Designing a nanobody against a DUF3365 domain-containing protein from Leptospira

The target is a DUF3365 domain-containing protein from Leptospira, and the sequence used may represent only one domain of it.

Target sequence: MIRFLILSLVLFSLQCKGNISDSEKEKQAVSLIGEMQKELLTNLTESIQTKGIEASITHCSKISPELENKLSHSGWNIKRISQKNRNPHHFPDVRQLAVLKQWETVLQEGKKPEVFISKEGSSFLVMKPILLAPNCVVCHGNDTEIDSKVRSKILEIYPNDKAIGYKTGDLRGAFVAEFKE

The binder is a nanobody (VHH), numbered sequentially along its chain rather than by an antibody convention.

Starting sequence: QVQLVESGGGPVEAGGSLRLSCAASGRSFSQYDYAWFRQAPGKEREFLSVLLAITPEPSIADSVKGRFTMSRDPAKITVYLQMNGLKPEDTAVYYCAARDPMDVGDPTDPKGYDDWGQGTQVTVSS

The site on the target has two parts: a helical face that includes Leu41, Thr42, Thr45, Glu46, Ile48 and Gln49, and a neighboring stretch from Leu131 through Pro134 and Asn135 to Val138. All three of the binder's complementarity-determining loops (CDRs) reach it. The structures and binding effects described here are model predictions, and experiments could show otherwise. Each round mutates the binder and is compared with the parent, the best design up to that point.

1. Pro101 to Tyr alters CDR3, where the proline rests against target Leu41 and its backbone hydrogen-bonds to target Asn135. Predicted binding is reduced. The tyrosine keeps both interactions, reaches target Thr45 and bonds to the Leu41 backbone. Binder Met102 and Val104 pick up target Ala133, while binder Gln31 loses its packing against target Thr42. Proline's rigidity may be worth more than the added contacts.

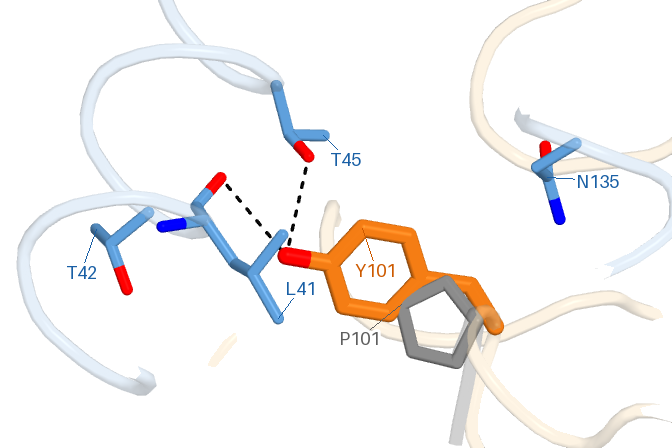
Pro101 to Tyr near target Leu41, Thr42, Thr45 and Asn135, with the old side chain in gray, the new one in orange and target residues in blue. Here and below, any dashes link polar atoms that lie close in one sampled model; some don't hold up in repeat predictions, and the text doesn't count them.

2. Arg99 to Gln replaces a CDR3 residue that only grazes target Pro134. The calculation disfavors it. Glutamine has no lasting contact with the target, but so marginal a loss explains little; the arginine's charge or length may help organize the loop.

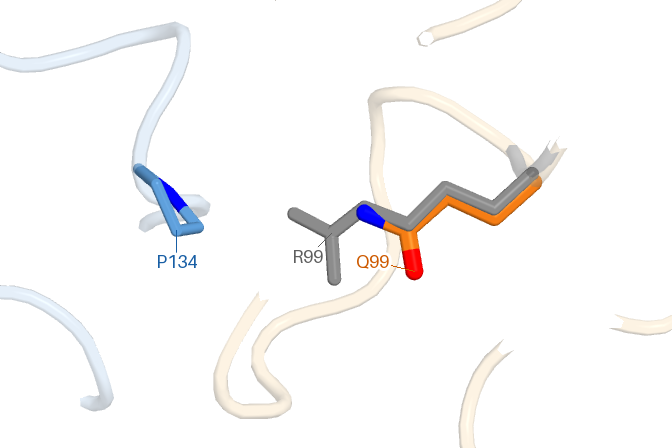
Arg99 to Gln beside target Pro134.

3. Thr55 to Tyr enlarges a CDR2 residue that lightly brushes target Asn135 and Val138. Predicted binding falls. The ring lies against both residues, but binder Leu52 loses contact with Asn135, suggesting that bulk here unsettles the loop.

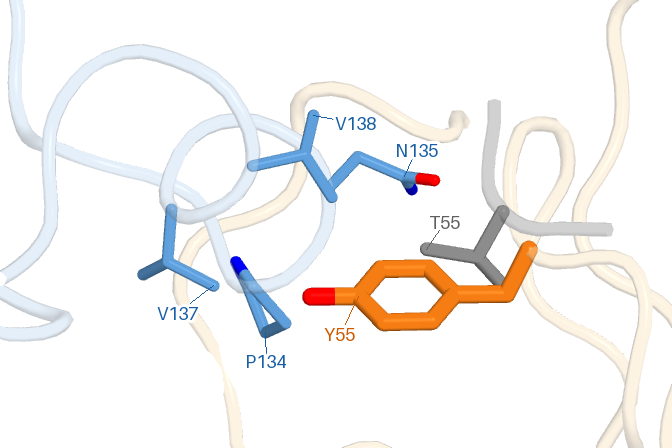
Thr55 to Tyr with target Pro134, Asn135, Val137 and Val138.

4. Asp33 to Val and Leu52 to Val are made together. In CDR1 the aspartate hydrogen-bonds to target Asn135, and in CDR2 the leucine lies against target Pro134 and Asn135. The pair is strongly disfavored by the calculation, and no reliable binding arrangement emerges. Valine can neither supply aspartate's hydrogen bond nor match leucine's reach, so either mutation could be responsible.

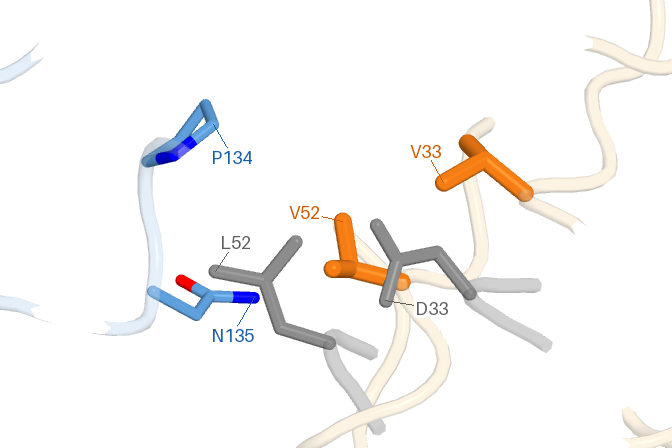
Asp33 to Val and Leu52 to Val near target Pro134 and Asn135.

5. Leu52 to Met changes only the side chain lying against target Pro134 and Asn135. Predicted binding is improved, and this design becomes the parent. Methionine keeps the same partners, and binder Arg72, in the framework, gains a hydrogen bond to target Gln49. A flexible, unbranched side chain probably fits this surface more easily.

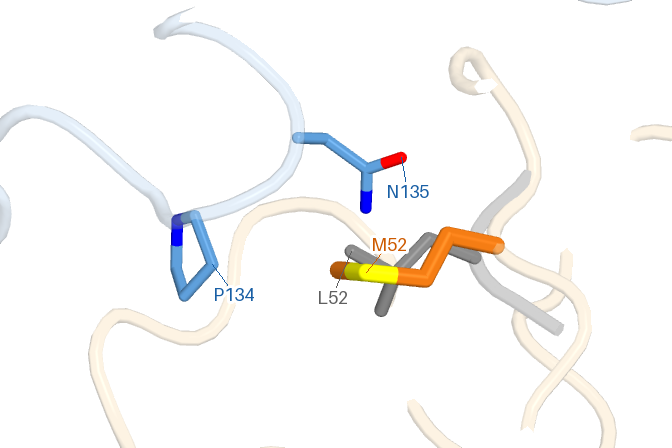
Leu52 to Met beside target Pro134 and Asn135.

6. Ser30 to Thr is combined with Asp33 to Glu, both in CDR1. The serine hydrogen-bonds to target Thr45 and Gln49 and lies against Thr45 and Glu46, while the aspartate bonds to target Asn135. Predicted binding drops sharply. Thr30 merely skims the helix. Glu33 still bonds to Asn135, but the backbones of binder Ala53 and Ile54 no longer do. Binder Gln31 also loses packing against target Thr42, although binder Val104 reaches target Gly169. The longer acid may displace Asn135 from CDR2, but the two mutations cannot be separated.

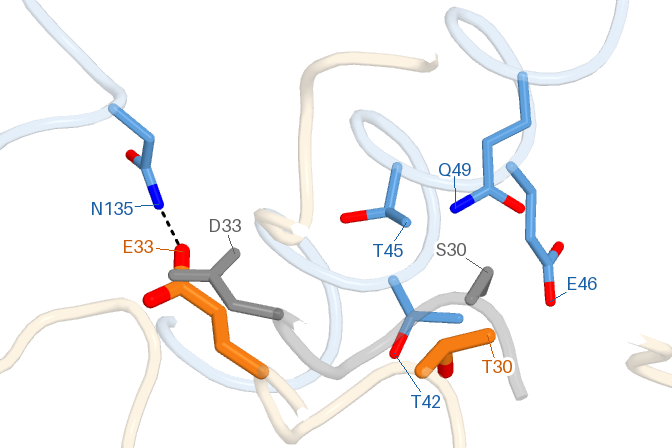
Ser30 to Thr and Asp33 to Glu with target Thr42, Thr45, Glu46, Gln49 and Asn135.

7. Ser30 to Ala accompanies Ile54 to Gln. The serine bonds to target Thr45 and Gln49; the CDR2 isoleucine contacts target Leu44 and Asn135, bonding to the latter through its backbone. The calculation strongly disfavors the combination and yields no dependable pose. Removing a hydroxyl and placing an amide on a partly hydrophobic surface are both plausible costs.

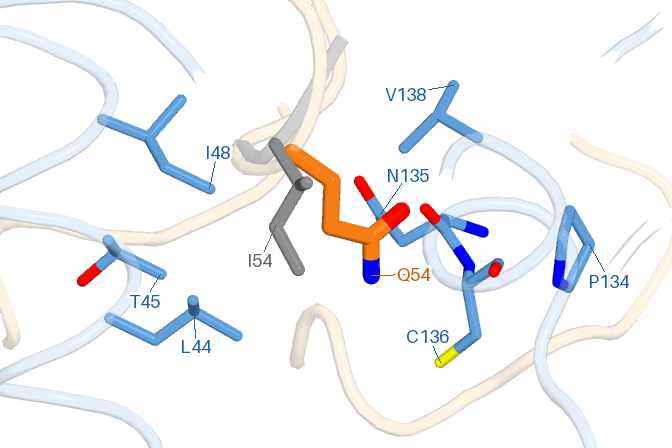
Ile54 to Gln, laid onto the parent's pose, near target Leu44, Thr45, Ile48 and Asn135.

8. Ile54 to Thr puts a smaller, polar residue where isoleucine meets target Leu44 and Asn135. The result is reduced predicted binding. Threonine keeps the backbone bond, adds further hydrogen bonds to Asn135 and touches target Ile48, but leaves Leu44. The new polar contacts apparently do not repay the loss of hydrophobic bulk.

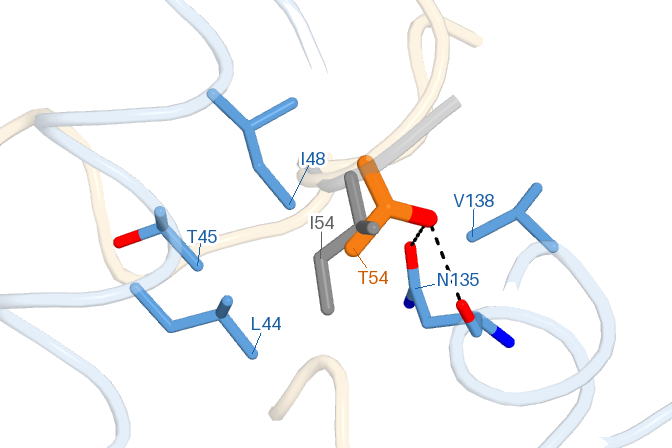
Ile54 to Thr among target Leu44, Thr45, Ile48, Asn135 and Val138.

9. Asp33 to Asn neutralizes the side chain that hydrogen-bonds to target Asn135. This mutation is disfavored by the calculation. Asparagine still makes the bond, so the contacts alone do not explain the result. A charged carboxylate may be the better acceptor.

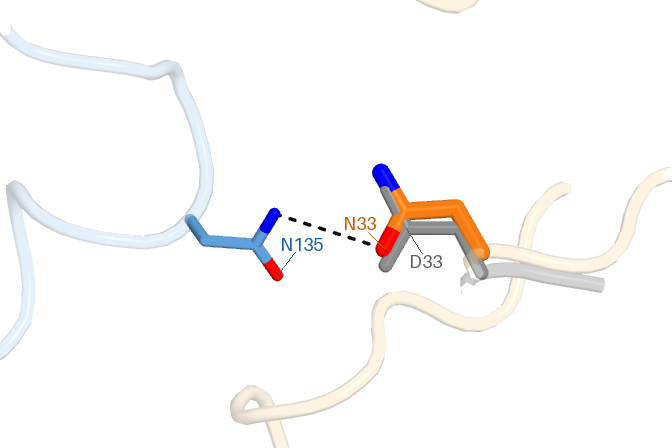
Asp33 to Asn beside target Asn135.

10. Thr55 to Tyr returns, now alongside Met52, with the threonine again just touching target Asn135 and Val138. Predicted binding is greatly reduced. The tyrosine settles against both and bonds to the backbone of target Pro134, while binder Arg72 loses its bond to target Gln49. As in round 3, the ring gains contacts while another is lost, possibly because it shifts the binder.

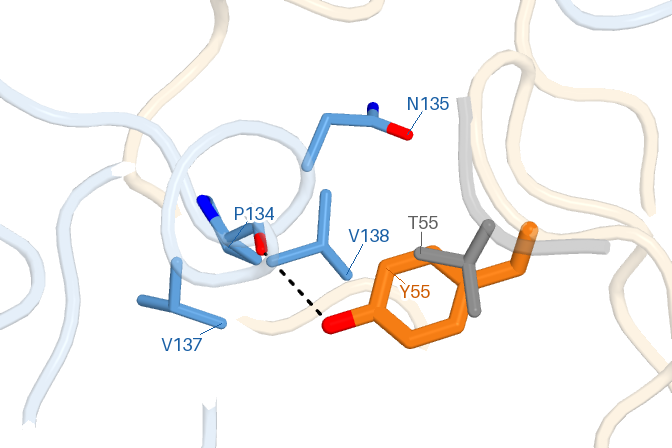
Thr55 to Tyr with target Pro134, Asn135, Val137 and Val138.

11. Asp33 to Tyr substitutes an aromatic ring for the acid bonded to target Asn135. The calculation disfavors it heavily, and the complex cannot be modelled with confidence. Together with the earlier variants, this suggests that the position needs both the short reach and the charge of aspartate.

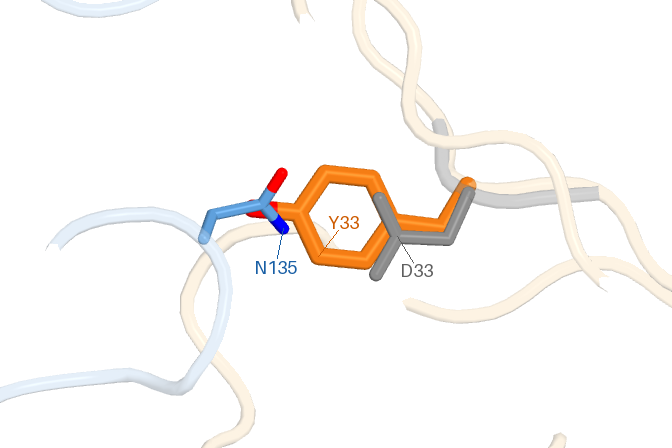
Asp33 to Tyr, laid onto the parent's pose, beside target Asn135.

12. Ser30 to Arg introduces a long, basic side chain where serine bonds to target Thr45 and Gln49 and touches Glu46. The calculation favors it, and it is carried forward in the new parent. Arginine gives up Thr45, keeps the backbone bond to Gln49 and lies along Glu46 and Gln49. Its positive charge probably complements Glu46, although no salt bridge is established.

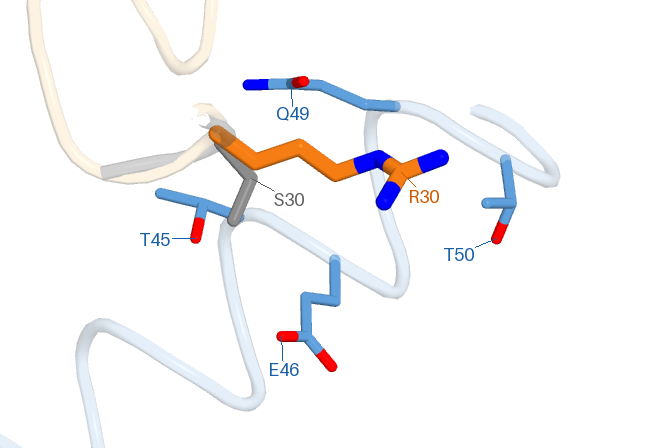
Ser30 to Arg with target Thr45, Glu46, Gln49 and Thr50.

13. Arg30 to Ile makes the residue lying along target Glu46 and Gln49 hydrophobic. Predicted binding declines. Isoleucine touches target Thr45, Glu46 and Gln49, but the backbone bond to Gln49 is gone. A branched, nonpolar side chain seems a poorer match for this polar part of the helix.

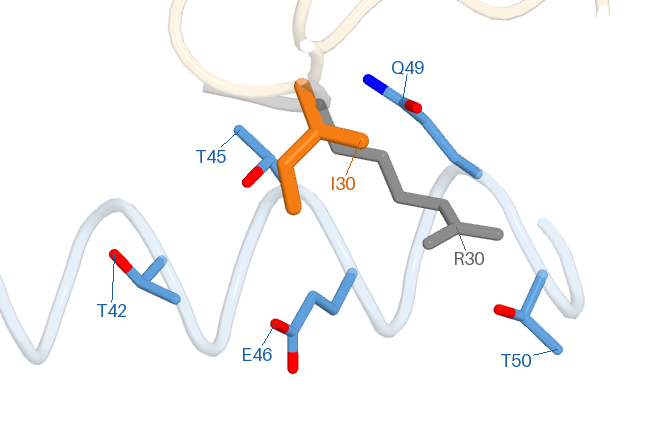
Arg30 to Ile with target Thr42, Thr45, Glu46, Gln49 and Thr50.

14. Asp103 to Glu lengthens a CDR3 acid at the fringe of target Ala133 and Pro134. Predicted binding is essentially unchanged, and the parent is retained. Glutamate is just as peripheral, so its extra length appears to find no partner.

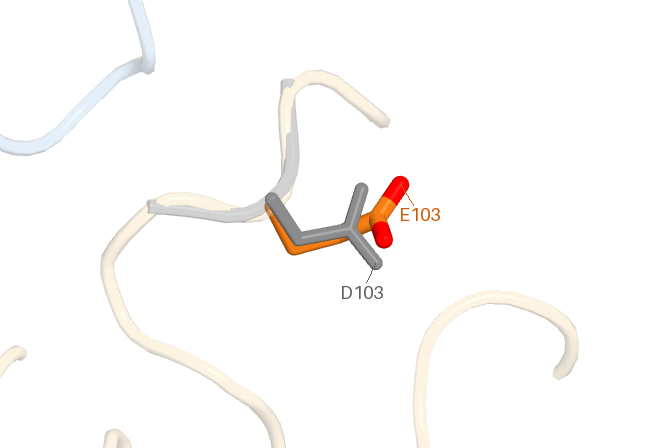
Asp103 to Glu, with no target residue close enough to be drawn.

15. Met52 to Ser and Ala53 to Ser change adjacent CDR2 residues. The methionine covers target Pro134 and Asn135, and the alanine's backbone bonds to target Gln49 and Asn135. A large loss of predicted binding follows. Ser52 bonds to Asn135 but leaves Pro134, while Ser53 touches target Thr45 and keeps the Gln49 bond. The backbones at binder positions 53 and 54 both release Asn135. Lost nonpolar contact and a shifted loop are likely causes, though neither mutation is isolated.

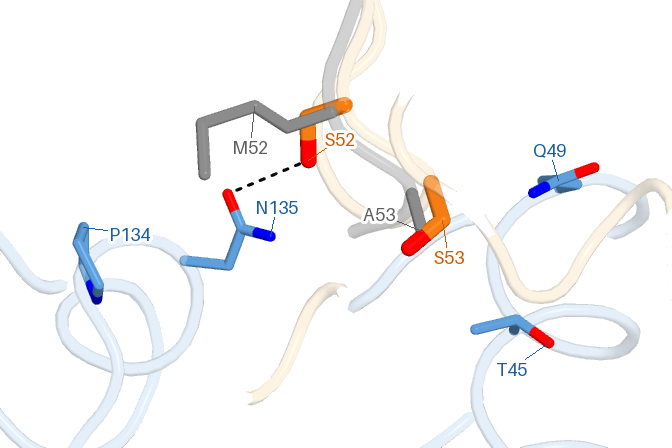
Met52 to Ser and Ala53 to Ser with target Thr45, Gln49, Pro134 and Asn135.

16. Tyr32 to His is paired with Ile54 to Leu. The CDR1 tyrosine has no consistent target contact, whereas the isoleucine in this parent touches target Leu44, Ile48 and Asn135, with a backbone bond to Asn135. Predicted binding is improved, and both mutations pass into the parent. Leucine keeps these interactions and adds target Thr45. His32 makes no persistent contact, but neighboring binder Gln31 moves its hydrogen bond from target Thr42 to Thr45 and gains Leu41. Leucine may fit the helix better, or histidine may reposition CDR1; the credit cannot be divided.

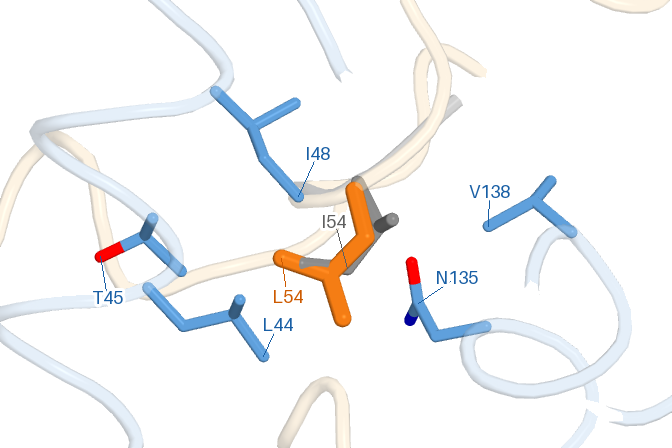
Ile54 to Leu among target Leu44, Thr45, Ile48, Asn135 and Val138.

17. Asp103 to Thr removes the charge from the residue that brushes target Ala133 and Pro134. The calculation shows no clear preference, so the aspartate stays. Threonine makes the same faint contacts, consistent with a position that contributes little to the interface.

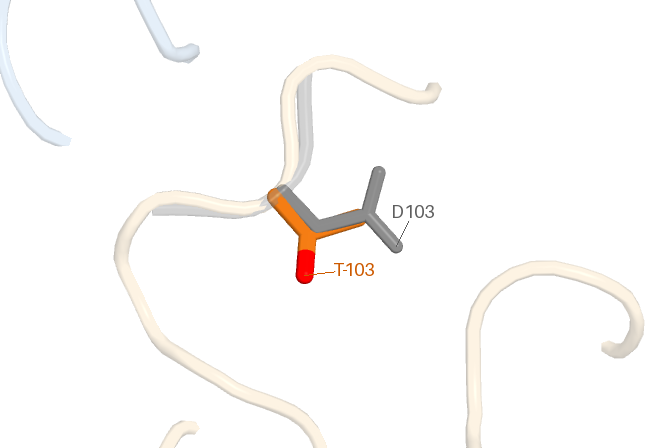
Asp103 to Thr, with no target residue near enough to be shown.

The best design is that of round 16, which differs from the start by Ser30 to Arg, Tyr32 to His, Leu52 to Met and Ile54 to Leu. The calculation favors it over the start by a wide margin and models its interface with confidence.

Final sequence: QVQLVESGGGPVEAGGSLRLSCAASGRSFRQHDYAWFRQAPGKEREFLSVLMALTPEPSIADSVKGRFTMSRDPAKITVYLQMNGLKPEDTAVYYCAARDPMDVGDPTDPKGYDDWGQGTQVTVSS

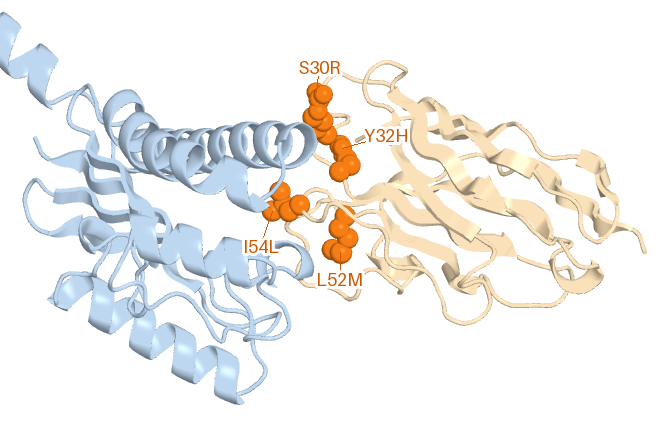
The whole final complex, with the target in pale blue, the binder in pale orange and the side chains that differ from the start as orange spheres.

The predictions favor a binder that surrounds target Asn135 with hydrogen bonds from the side chain of Asp33 and the backbones of Ala53, Leu54 and Pro101. Beside these bonds they favor nonpolar side chains: a flexible Met52 over target Pro134, and an aliphatic residue at position 54 against target Leu44 and Ile48. On the polar part of the helix, binder Arg30 is preferred beside target Glu46 and Gln49, while binder Gln31 bonds to target Thr45. In CDR3, Pro101 and Met102 cover target Leu41, and Val104 and Pro107 meet target Leu131 and Pro134, respectively. Binder Arg99 is preferred to glutamine despite its slight contact, and position 103 tolerates both substitutions tried.

The predictions argue against replacing binder Asp33, even with asparagine, against making the 52–54 segment more polar, and against isoleucine in place of Arg30. They also disfavor tyrosine at binder positions 55 and 101, where the ring adds local contacts but others are lost elsewhere.